# Mutating a nanobody against a putative Bacteriovorax lipoprotein

The target is a putative lipoprotein from an unclassified Bacteriovorax.

Target sequence: MKRILKTALLALLFTQTQAATMIVTGACSKKPLFKQSVKIAAMSAGDFSVKVFDQYKIPYDGSTNHMSSIFNSATGLDAMEVLSDTEMRSHGWCFSINGVLADVYPHEVQIKDSDVVHWFYGYAYYNAGEWTGMCAPTFEIAPDQFCE

Starting nanobody, numbered sequentially along the chain: QVQLVESGGGLVQAGGSLRLSCAASGRTDSIEVIGWFRQAPGKEREIVGAISWRGERTYYADSVRGRVTISRDYAQNTVYLQMNSLKPEDTAVYYCAAEPDGRFINFFDPDAYDYWGQGTQVTVSS

Backbone model:
């Protein structure tokens, strides 16, 4: 009985820590560029992102409203991958909350301790006036334009 | 909201030079790209060139490559289109356009741009 109680007590103590987690995944690998957990009060995903990026001195261009660049990623015209006269991939930062892709601005969604905010470089495909897909992970194709 | 005002258009002789300005105001922190477009009478708007709002990366259409330069003044939120060696076929209304913060944009497509200036006329005489 005493040995089982000690094992149960250790398991309970291990599970009581709560923090919000930031994950950043770049263009070239599914292995995160950054993963850290930080205890927070309730705040927006945008506020959490700026807080963590500032605290860990992560280079970024953006605000609580959007992220143009994280870890010196390509932006604007450089994030456009031309495939042919009619085809391109447009790359940019997307984020998810607890594995669910966000479809709102980062400042428009609240998070708390135990939530996971995952920024990842993603793309949409364009052909002849039509867009297909949004926020497909760029690392799944690892294009030479960003990855050599 | 973003507001754009072009200036610097006018009449110029062939072989001459002209500098257009695009002054941006409002929520300029949201801008990703400024594009310069032109529209000659009876033609569709076409890209002249573009500049990334951050980092000064530029693109130029083949029809103007080597004759134009796009630059930015961060202090005044102004983008310039310097045009040299002007030809009569450069005669058009010139527009600047801004694409606000958004992902997944074809910056060569005028329909991708949400904000437009009123345009400035450039006339190149022979």
């Amino acid at each position: 009985m005493k040995r089982i109680l000690k094992t149960a007590l250790l398991a309970l103590l291990f599970t009581q820590t709560q923090a919000a987690t930031m994950i950043v995944t770049g263009a070239c690998s599914k292995k995160p560029l950054f993963k850290q957990s930080v205890k927070i009060a309730a705040m927006s995903a945008g506020d959490f992102s700026v807080k963590v990026f500032d605290q860990y001195k992560i280079p970024y261009d953006g605000s609580t409203n959007h992220m143009s660049s994280i870890f010196n990623s390509a932006t604007g015209l450089d994030a456009m991958e031309v495939l042919s006269d009619t085809e391109m991939r447009s790359h940019g930062w997307c984020f998810s909350i607890n594995g669910v892709l966000a479809d709102v601005y980062p400042h428009e969604v609240q998070i708390k301790d135990s939530d996971v905010v995952h920024w990842f470089y993603g793309y949409a495909y364009y052909n002849a006036g039509e867009w297909t897909g949004m926020c497909a992970p760029t690392f799944e194709i690892a294009p030479d334009q960003f990855c050599e | 909201q973003v507001q754009l005002v072009e200036s610097g258009g006018g009449l110029v002789q062939a072989g001459g030079s002209l500098r257009l300005s695009c002054a941006a105001s409002g929520r300029t922190d949201s801008i990703e790209v400024i594009g310069w477009f032109r529209q000659a009478p009876g033609k569709e708007r076409e890209i002249v060139g573009a500049i990334s709002w951050r980092g000064e990366r530029t693109y130029y259409a083949d029809s103007v490559r080597g004759r134009v330069t796009i630059s930015r003044d961060y202090a005044q939120n102004t983008v310039y289109l310097q045009m040299n060696s002007l030809k009569p076929e450069d005669t058009a209304v010139y527009y600047c356009a801004a694409e606000p913060d958004g992902r997944f944009i074809n910056f060569f497509d005028p329909d991708a741009y949400d904000y437009w200036g009123q345009g400035t006329q450039v006339t190149v005489s022979s």

Every structure and binding outcome described here was computed rather than measured.

## 1. I105V + F107Y

In the nanobody's CDR3, Ile105 made a backbone hydrogen bond to target Ser90, while Phe107 rested against target Gly76, Leu77 and Met80. Predicted affinity rose sharply, and this mutant became the baseline.

Val105 and Tyr107 kept those contacts, although nanobody Phe104 lost touch with target His91. The contacts do not explain the gain, and neither mutation can be credited alone.

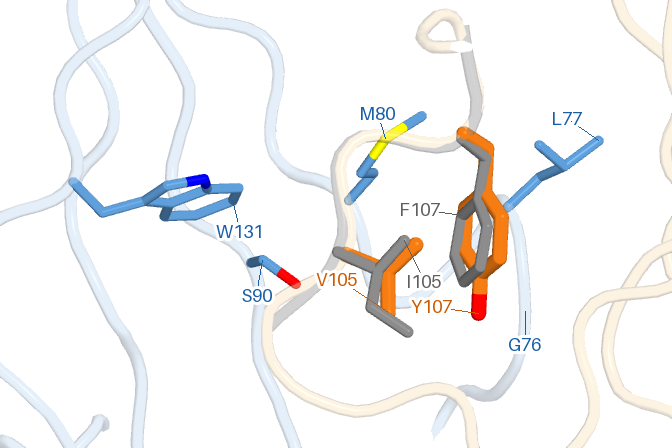
I105V + F107Y near target Gly76, Leu77, Met80 and Ser90, with old side chains gray, new ones orange and target residues blue. Only one of the repeated predictions is pictured each time, with dashes for its possible hydrogen bonds; the text goes by what most predictions agree on, which may be fewer bonds.

## 2. R57S

Arg57 in CDR2 lay against target Leu77 and Asp78, forming a salt bridge with the latter. Predicted binding was improved, so Ser57 joined the baseline.

The serine hydrogen-bonded to Asp78. A short polar side chain may satisfy this carboxylate without the cost of immobilizing a long, flexible arginine.

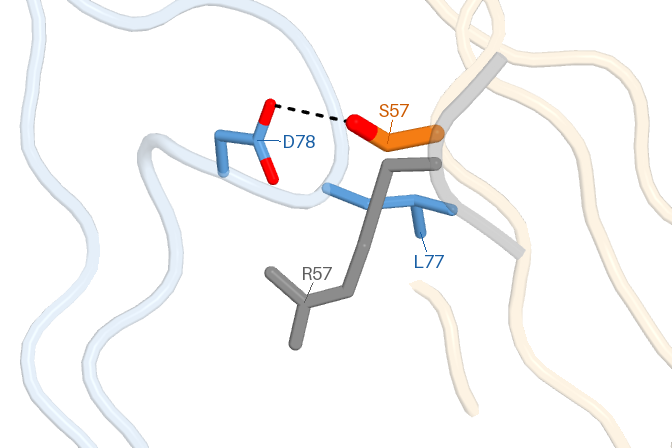
R57S beside target Leu77 and Asp78.

## 3. F108Y

Phe108 in CDR3 covered a hydrophobic patch formed by target Met80, Val82 and Met88. With tyrosine, predicted binding was essentially unchanged, and the baseline stood.

Tyr108 reached Met80 and Val82 but not Met88, while nanobody Phe104 gained contact with target Ser90 and His91. The added hydroxyl found no hydrogen-bond partner on the target.

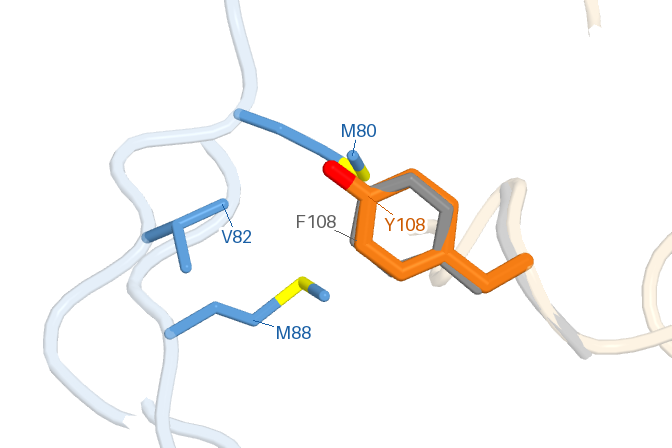
F108Y with target Met80, Val82 and Met88.

## 4. Y59I

Tyr59 in CDR2 only grazed target Leu77. The predicted effect of isoleucine was neutral, so Tyr59 stayed.

Ile59 sat more firmly against Leu77, and nanobody Asp101 gained a backbone hydrogen bond to target His66. These additions apparently counted for little.

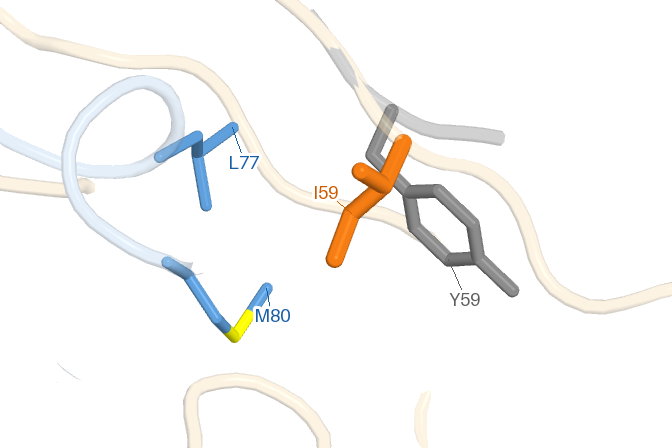
Y59I near target Leu77 and Met80.

## 5. R54K + Y107I

Arg54 in CDR2 leaned on target Asp61, and Tyr107 spanned target Gly76, Leu77 and Met80. The pair of mutations was predicted to destabilize the complex and was dropped.

Lys54 formed a salt bridge with Asp61, but Ile107 missed Gly76. Nanobody Glu32 traded its hydrogen bonds to target His66 and Ser68 for one to the Gly76 backbone, and nanobody Asp62 came near the like-charged target Asp85. Either mutation could have driven the loss.

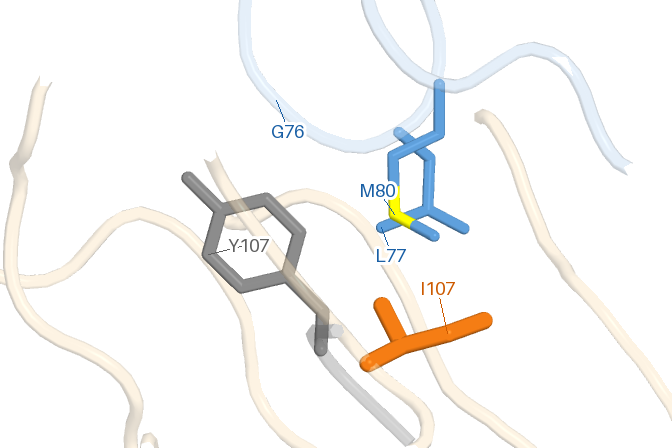
Y107I with target Gly76, Leu77 and Met80.

## 6. Y59W

Tyr59, with its faint contact to target Leu77, was next replaced by tryptophan. Predicted affinity held level, and the baseline was kept.

Trp59 also just brushed Leu77, and the backbone hydrogen bond from nanobody Asp101 to target His66 reappeared. With three different side chains faring alike, position 59 seems peripheral.

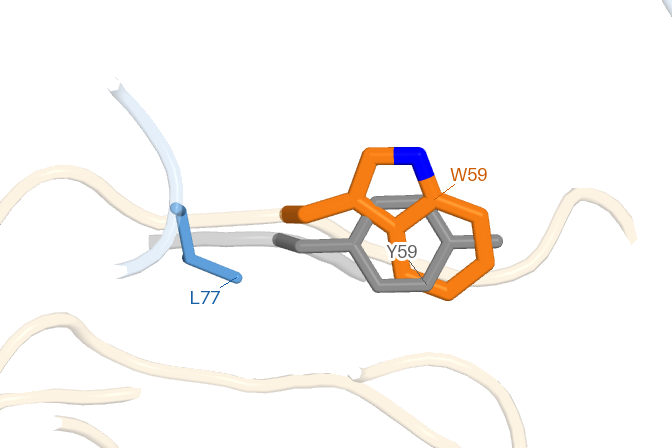
Y59W beside target Leu77.

## 7. S52F

Ser52 in CDR2 hydrogen-bonded to the backbone of target Leu77. The predicted effect of phenylalanine was strongly negative, and Ser52 was retained.

The mutant could not be placed reliably on the target, so its contacts are unknown. A phenyl ring cannot replace the hydroxyl's hydrogen bond and is probably too bulky so close to the target backbone.

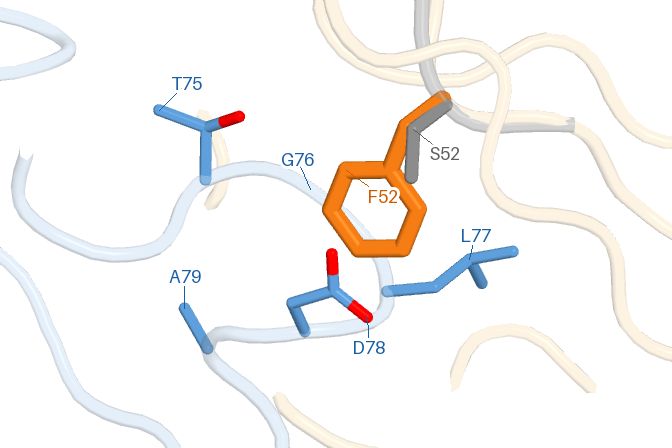
S52F laid onto the baseline's pose, with target residues Thr75 through Ala79.

## 8. P100V

Pro100 in CDR3 made only glancing contact with target His66. Predicted affinity rose with valine, which was carried forward.

Val100 itself had no consistent target contact. However, nanobody Asp101 settled against His66, and Phe104 exchanged its backbone hydrogen bond to target Ser90 for packing with Ser90 and His91. The benefit was probably indirect: removing proline's backbone constraint may have let the loop seat better.

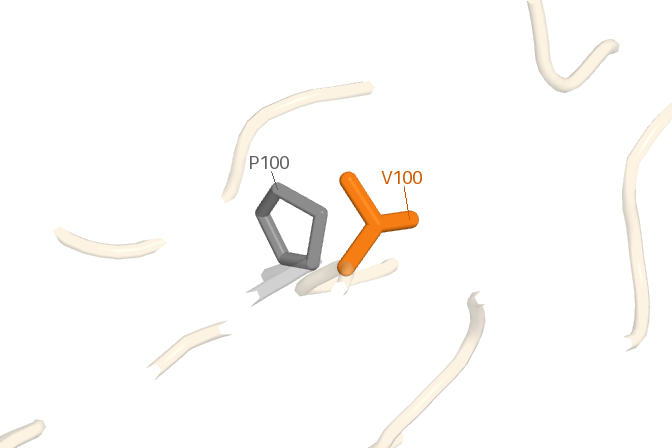
P100V, with no target residue close enough to be drawn.

## 9. S57W

Ser57 supplied a hydrogen bond to target Asp78. Tryptophan was predicted to destabilize the complex severely and was discarded.

No trustworthy binding arrangement emerged. Arginine had been accommodated here, but it can bend and pair with the carboxylate, whereas a broad, rigid indole probably crowds the short target helix bearing Leu77 and Asp78.

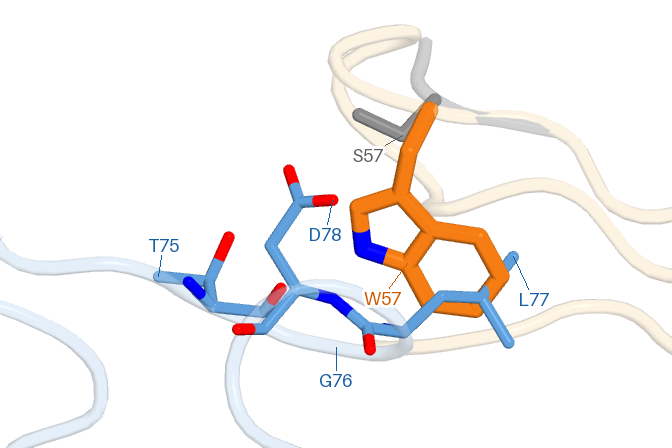
S57W laid onto the baseline's pose, with target Thr75, Gly76, Leu77 and Asp78.

## 10. F108Y

Phe108, still against target Met80, Val82 and Met88, was mutated to tyrosine in the baseline that now carried Val100. Again predicted binding was unchanged, and phenylalanine remained.

This time Tyr108 preserved the whole set of contacts. The ring probably does the work, with the hydroxyl merely tolerated.

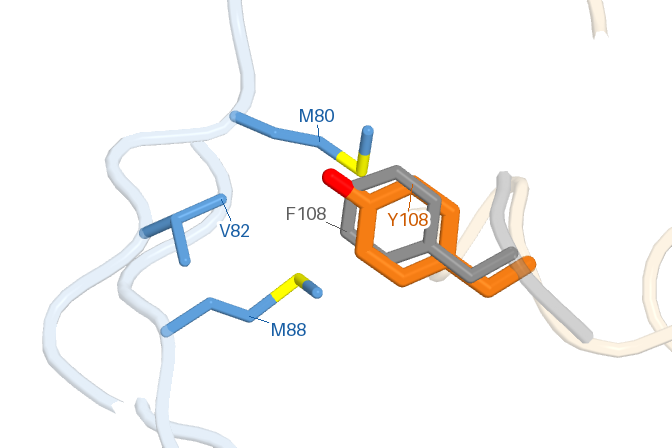
F108Y against target Met80, Val82 and Met88.

## 11. R54S

Arg54 lay along target Asp61. Shortening it to serine reduced predicted binding, so the arginine stayed.

Ser54 made no lasting contact with the target. Unlike position 57, this site seems to need reach, and perhaps positive charge, to engage its aspartate.

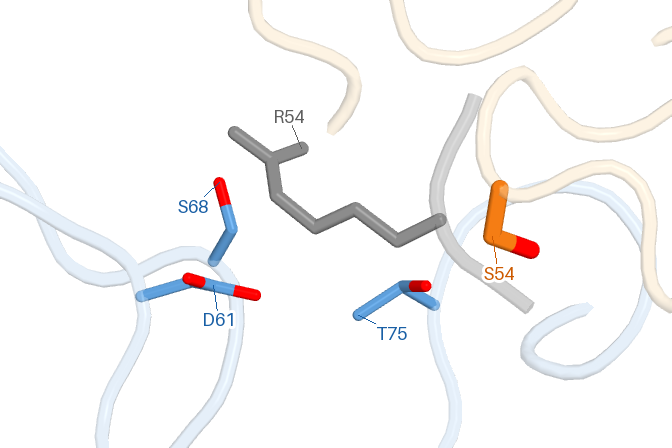
R54S near target Asp61, Ser68 and Thr75.

## 12. Y107I

Tyr107, which touched target Gly76, Leu77 and Met80, was now changed to isoleucine alone. Predicted affinity fell, and the mutant was set aside.

Ile107 again missed Gly76. Nanobody Ala50 lost target Leu77, while nanobody Arg103 and Asn106 lost their hydrogen bonds to target Trp93 and Tyr126, respectively, although Arg103 and Phe104 found some new packing. A flat ring likely fits against glycine better than a branched chain does. This mutation could account for the loss in mutant 5, leaving the effect of R54K unresolved.

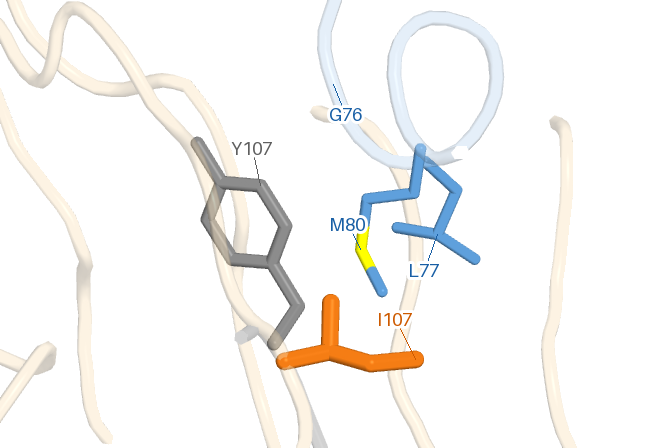
Y107I next to target Gly76, Leu77 and Met80.

## 13. F104H

Phe104 in CDR3 nestled among target Ser90, His91, Cys94, Gly122, Tyr123, Ala124, Met134 and Cys135. The predicted effect of histidine was negative, and the baseline was unaltered.

His104 packed only against Ala124 and made a backbone hydrogen bond to Ser90. Neighboring Asp101 and Arg103 in the nanobody also lost contacts. The smaller, more polar ring probably filled this largely nonpolar pocket poorly.

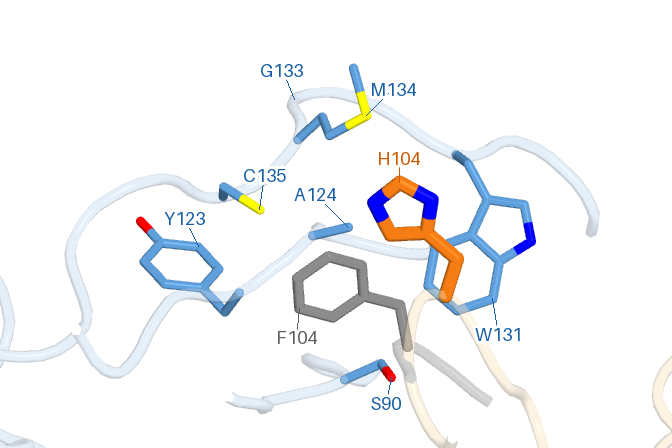
F104H with target Ser90, Tyr123, Ala124, Trp131, Met134 and Cys135.

## 14. F104Y

Phe104, in the same target pocket between Ser90 and Cys135, was then given a hydroxyl. Predicted binding was reduced, so phenylalanine was kept.

Tyr104 gained hydrogen bonds involving target Ser90 and the Cys135 backbone and touched Trp131, but left His91, Cys94 and Gly122. The hydroxyl may have shifted the ring from its best position, at a cost the new bonds did not repay.

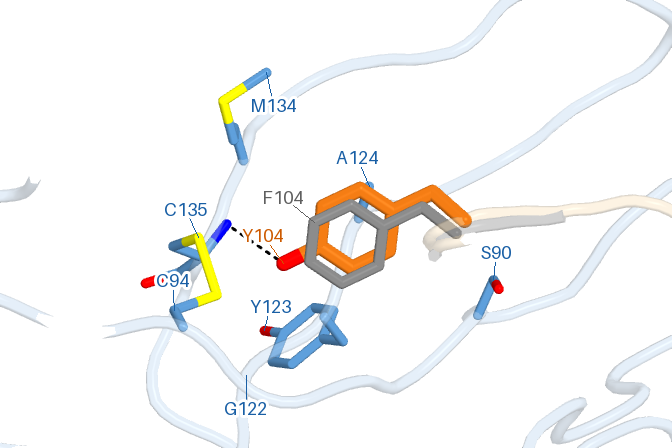
F104Y among target Ser90, Cys94, Gly122, Tyr123, Ala124, Met134 and Cys135.

## 15. E32P + D101F

Glu32 in CDR1 hydrogen-bonded to target His66 and Ser68, and Asp101 in CDR3 rested on His66. Predicted affinity fell steeply, and neither mutation was adopted.

Pro32 lost those bonds and merely skimmed target Gly76, while Phe101 stayed on His66. Losing the polar contacts is a plausible cause, but proline's rigidity or phenylalanine's bulk could also have contributed.

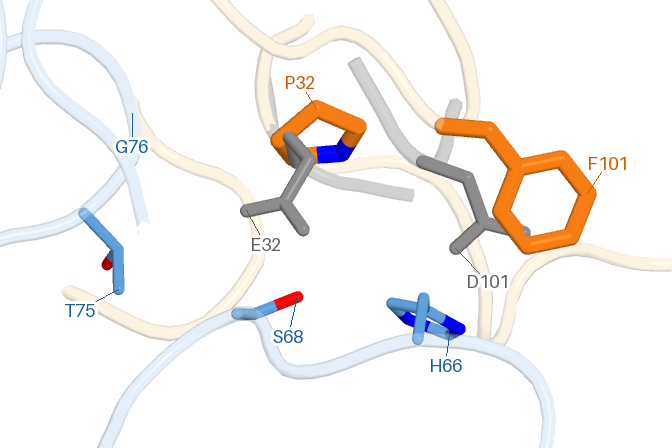
E32P + D101F near target His66, Ser68, Thr75 and Gly76.

## 16. Y107L

Tyr107, lying across target Gly76, Leu77 and Met80, was replaced by leucine. This was predicted to destabilize the complex greatly, and tyrosine remained.

Leu107 held only Met80. The surrounding loop's contacts shifted, with nanobody Arg103 losing its hydrogen bond to target Trp93 and Asn106 leaving target Met88. Together with isoleucine, this suggests that the site needs an aromatic ring's breadth as well as hydrophobicity.

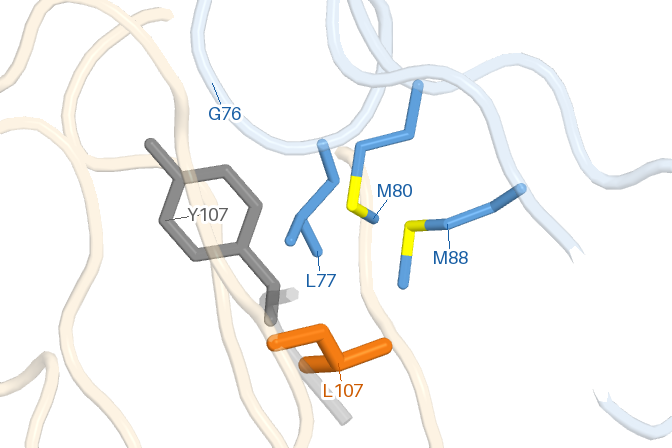
Y107L with target Gly76, Leu77, Met80 and Met88.

## 17. D101S + N106H

In CDR3, Asp101 touched target His66, while Asn106 lay against target Met88 and Trp131 and hydrogen-bonded to Tyr126. The predicted effect was negative, leaving the baseline in place.

Ser101 scarcely reached His66. His106 contacted the same partners as asparagine but without the hydrogen bond, and nanobody Phe108 lost Met88. Either mutation might be responsible.

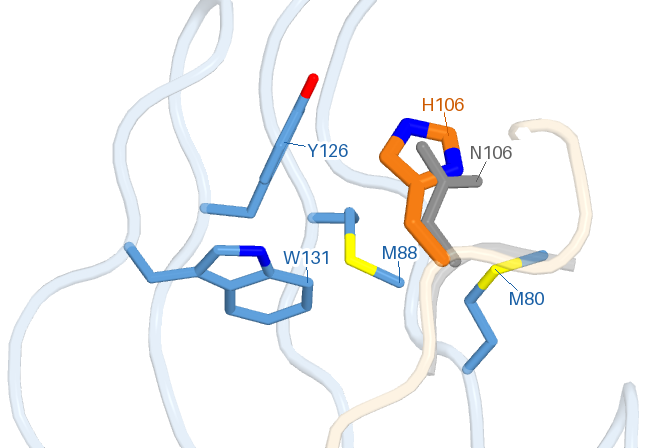
N106H beside target Met80, Met88, Tyr126 and Trp131.

## The resulting design and what the target favors

The best design was mutant 8, carrying R57S + P100V + I105V + F107Y. Its predicted binding was greatly improved over the start, and its interface was modelled with confidence.

Final sequence: QVQLVESGGGLVQAGGSLRLSCAASGRTDSIEVIGWFRQAPGKEREIVGAISWRGESTYYADSVRGRVTISRDYAQNTVYLQMNSLKPEDTAVYYCAAEVDGRFVNYFDPDAYDYWGQGTQVTVSS

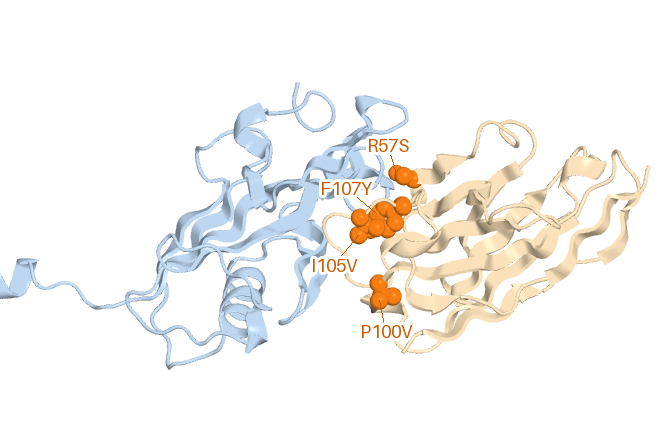
The whole final complex, with the target pale blue, the nanobody pale orange and side chains that differ from the start as orange spheres.

The predictions favor an aromatic CDR3 on the target's nonpolar surfaces. Position 104 preferred phenylalanine in the pocket around target Cys94, Ala124 and Met134. Position 107 favored a ring across target Gly76, Leu77 and Met80, while 108 accepted phenylalanine or tyrosine over Met80, Val82 and Met88. Valine was better than proline at 100, probably through loop shape.

Around this core, the predictions favor small polar residues at 52 and 57, facing target Leu77 and Asp78, and a long side chain such as arginine at 54, reaching target Asp61. Glu32, Asp101 and Asn106 appear worth keeping, though they were only changed in pairs. Position 59 was tolerant.

The predictions argue against bulky rings at 52 or 57, serine at 54, polar rings at 104, and leucine or isoleucine at 107.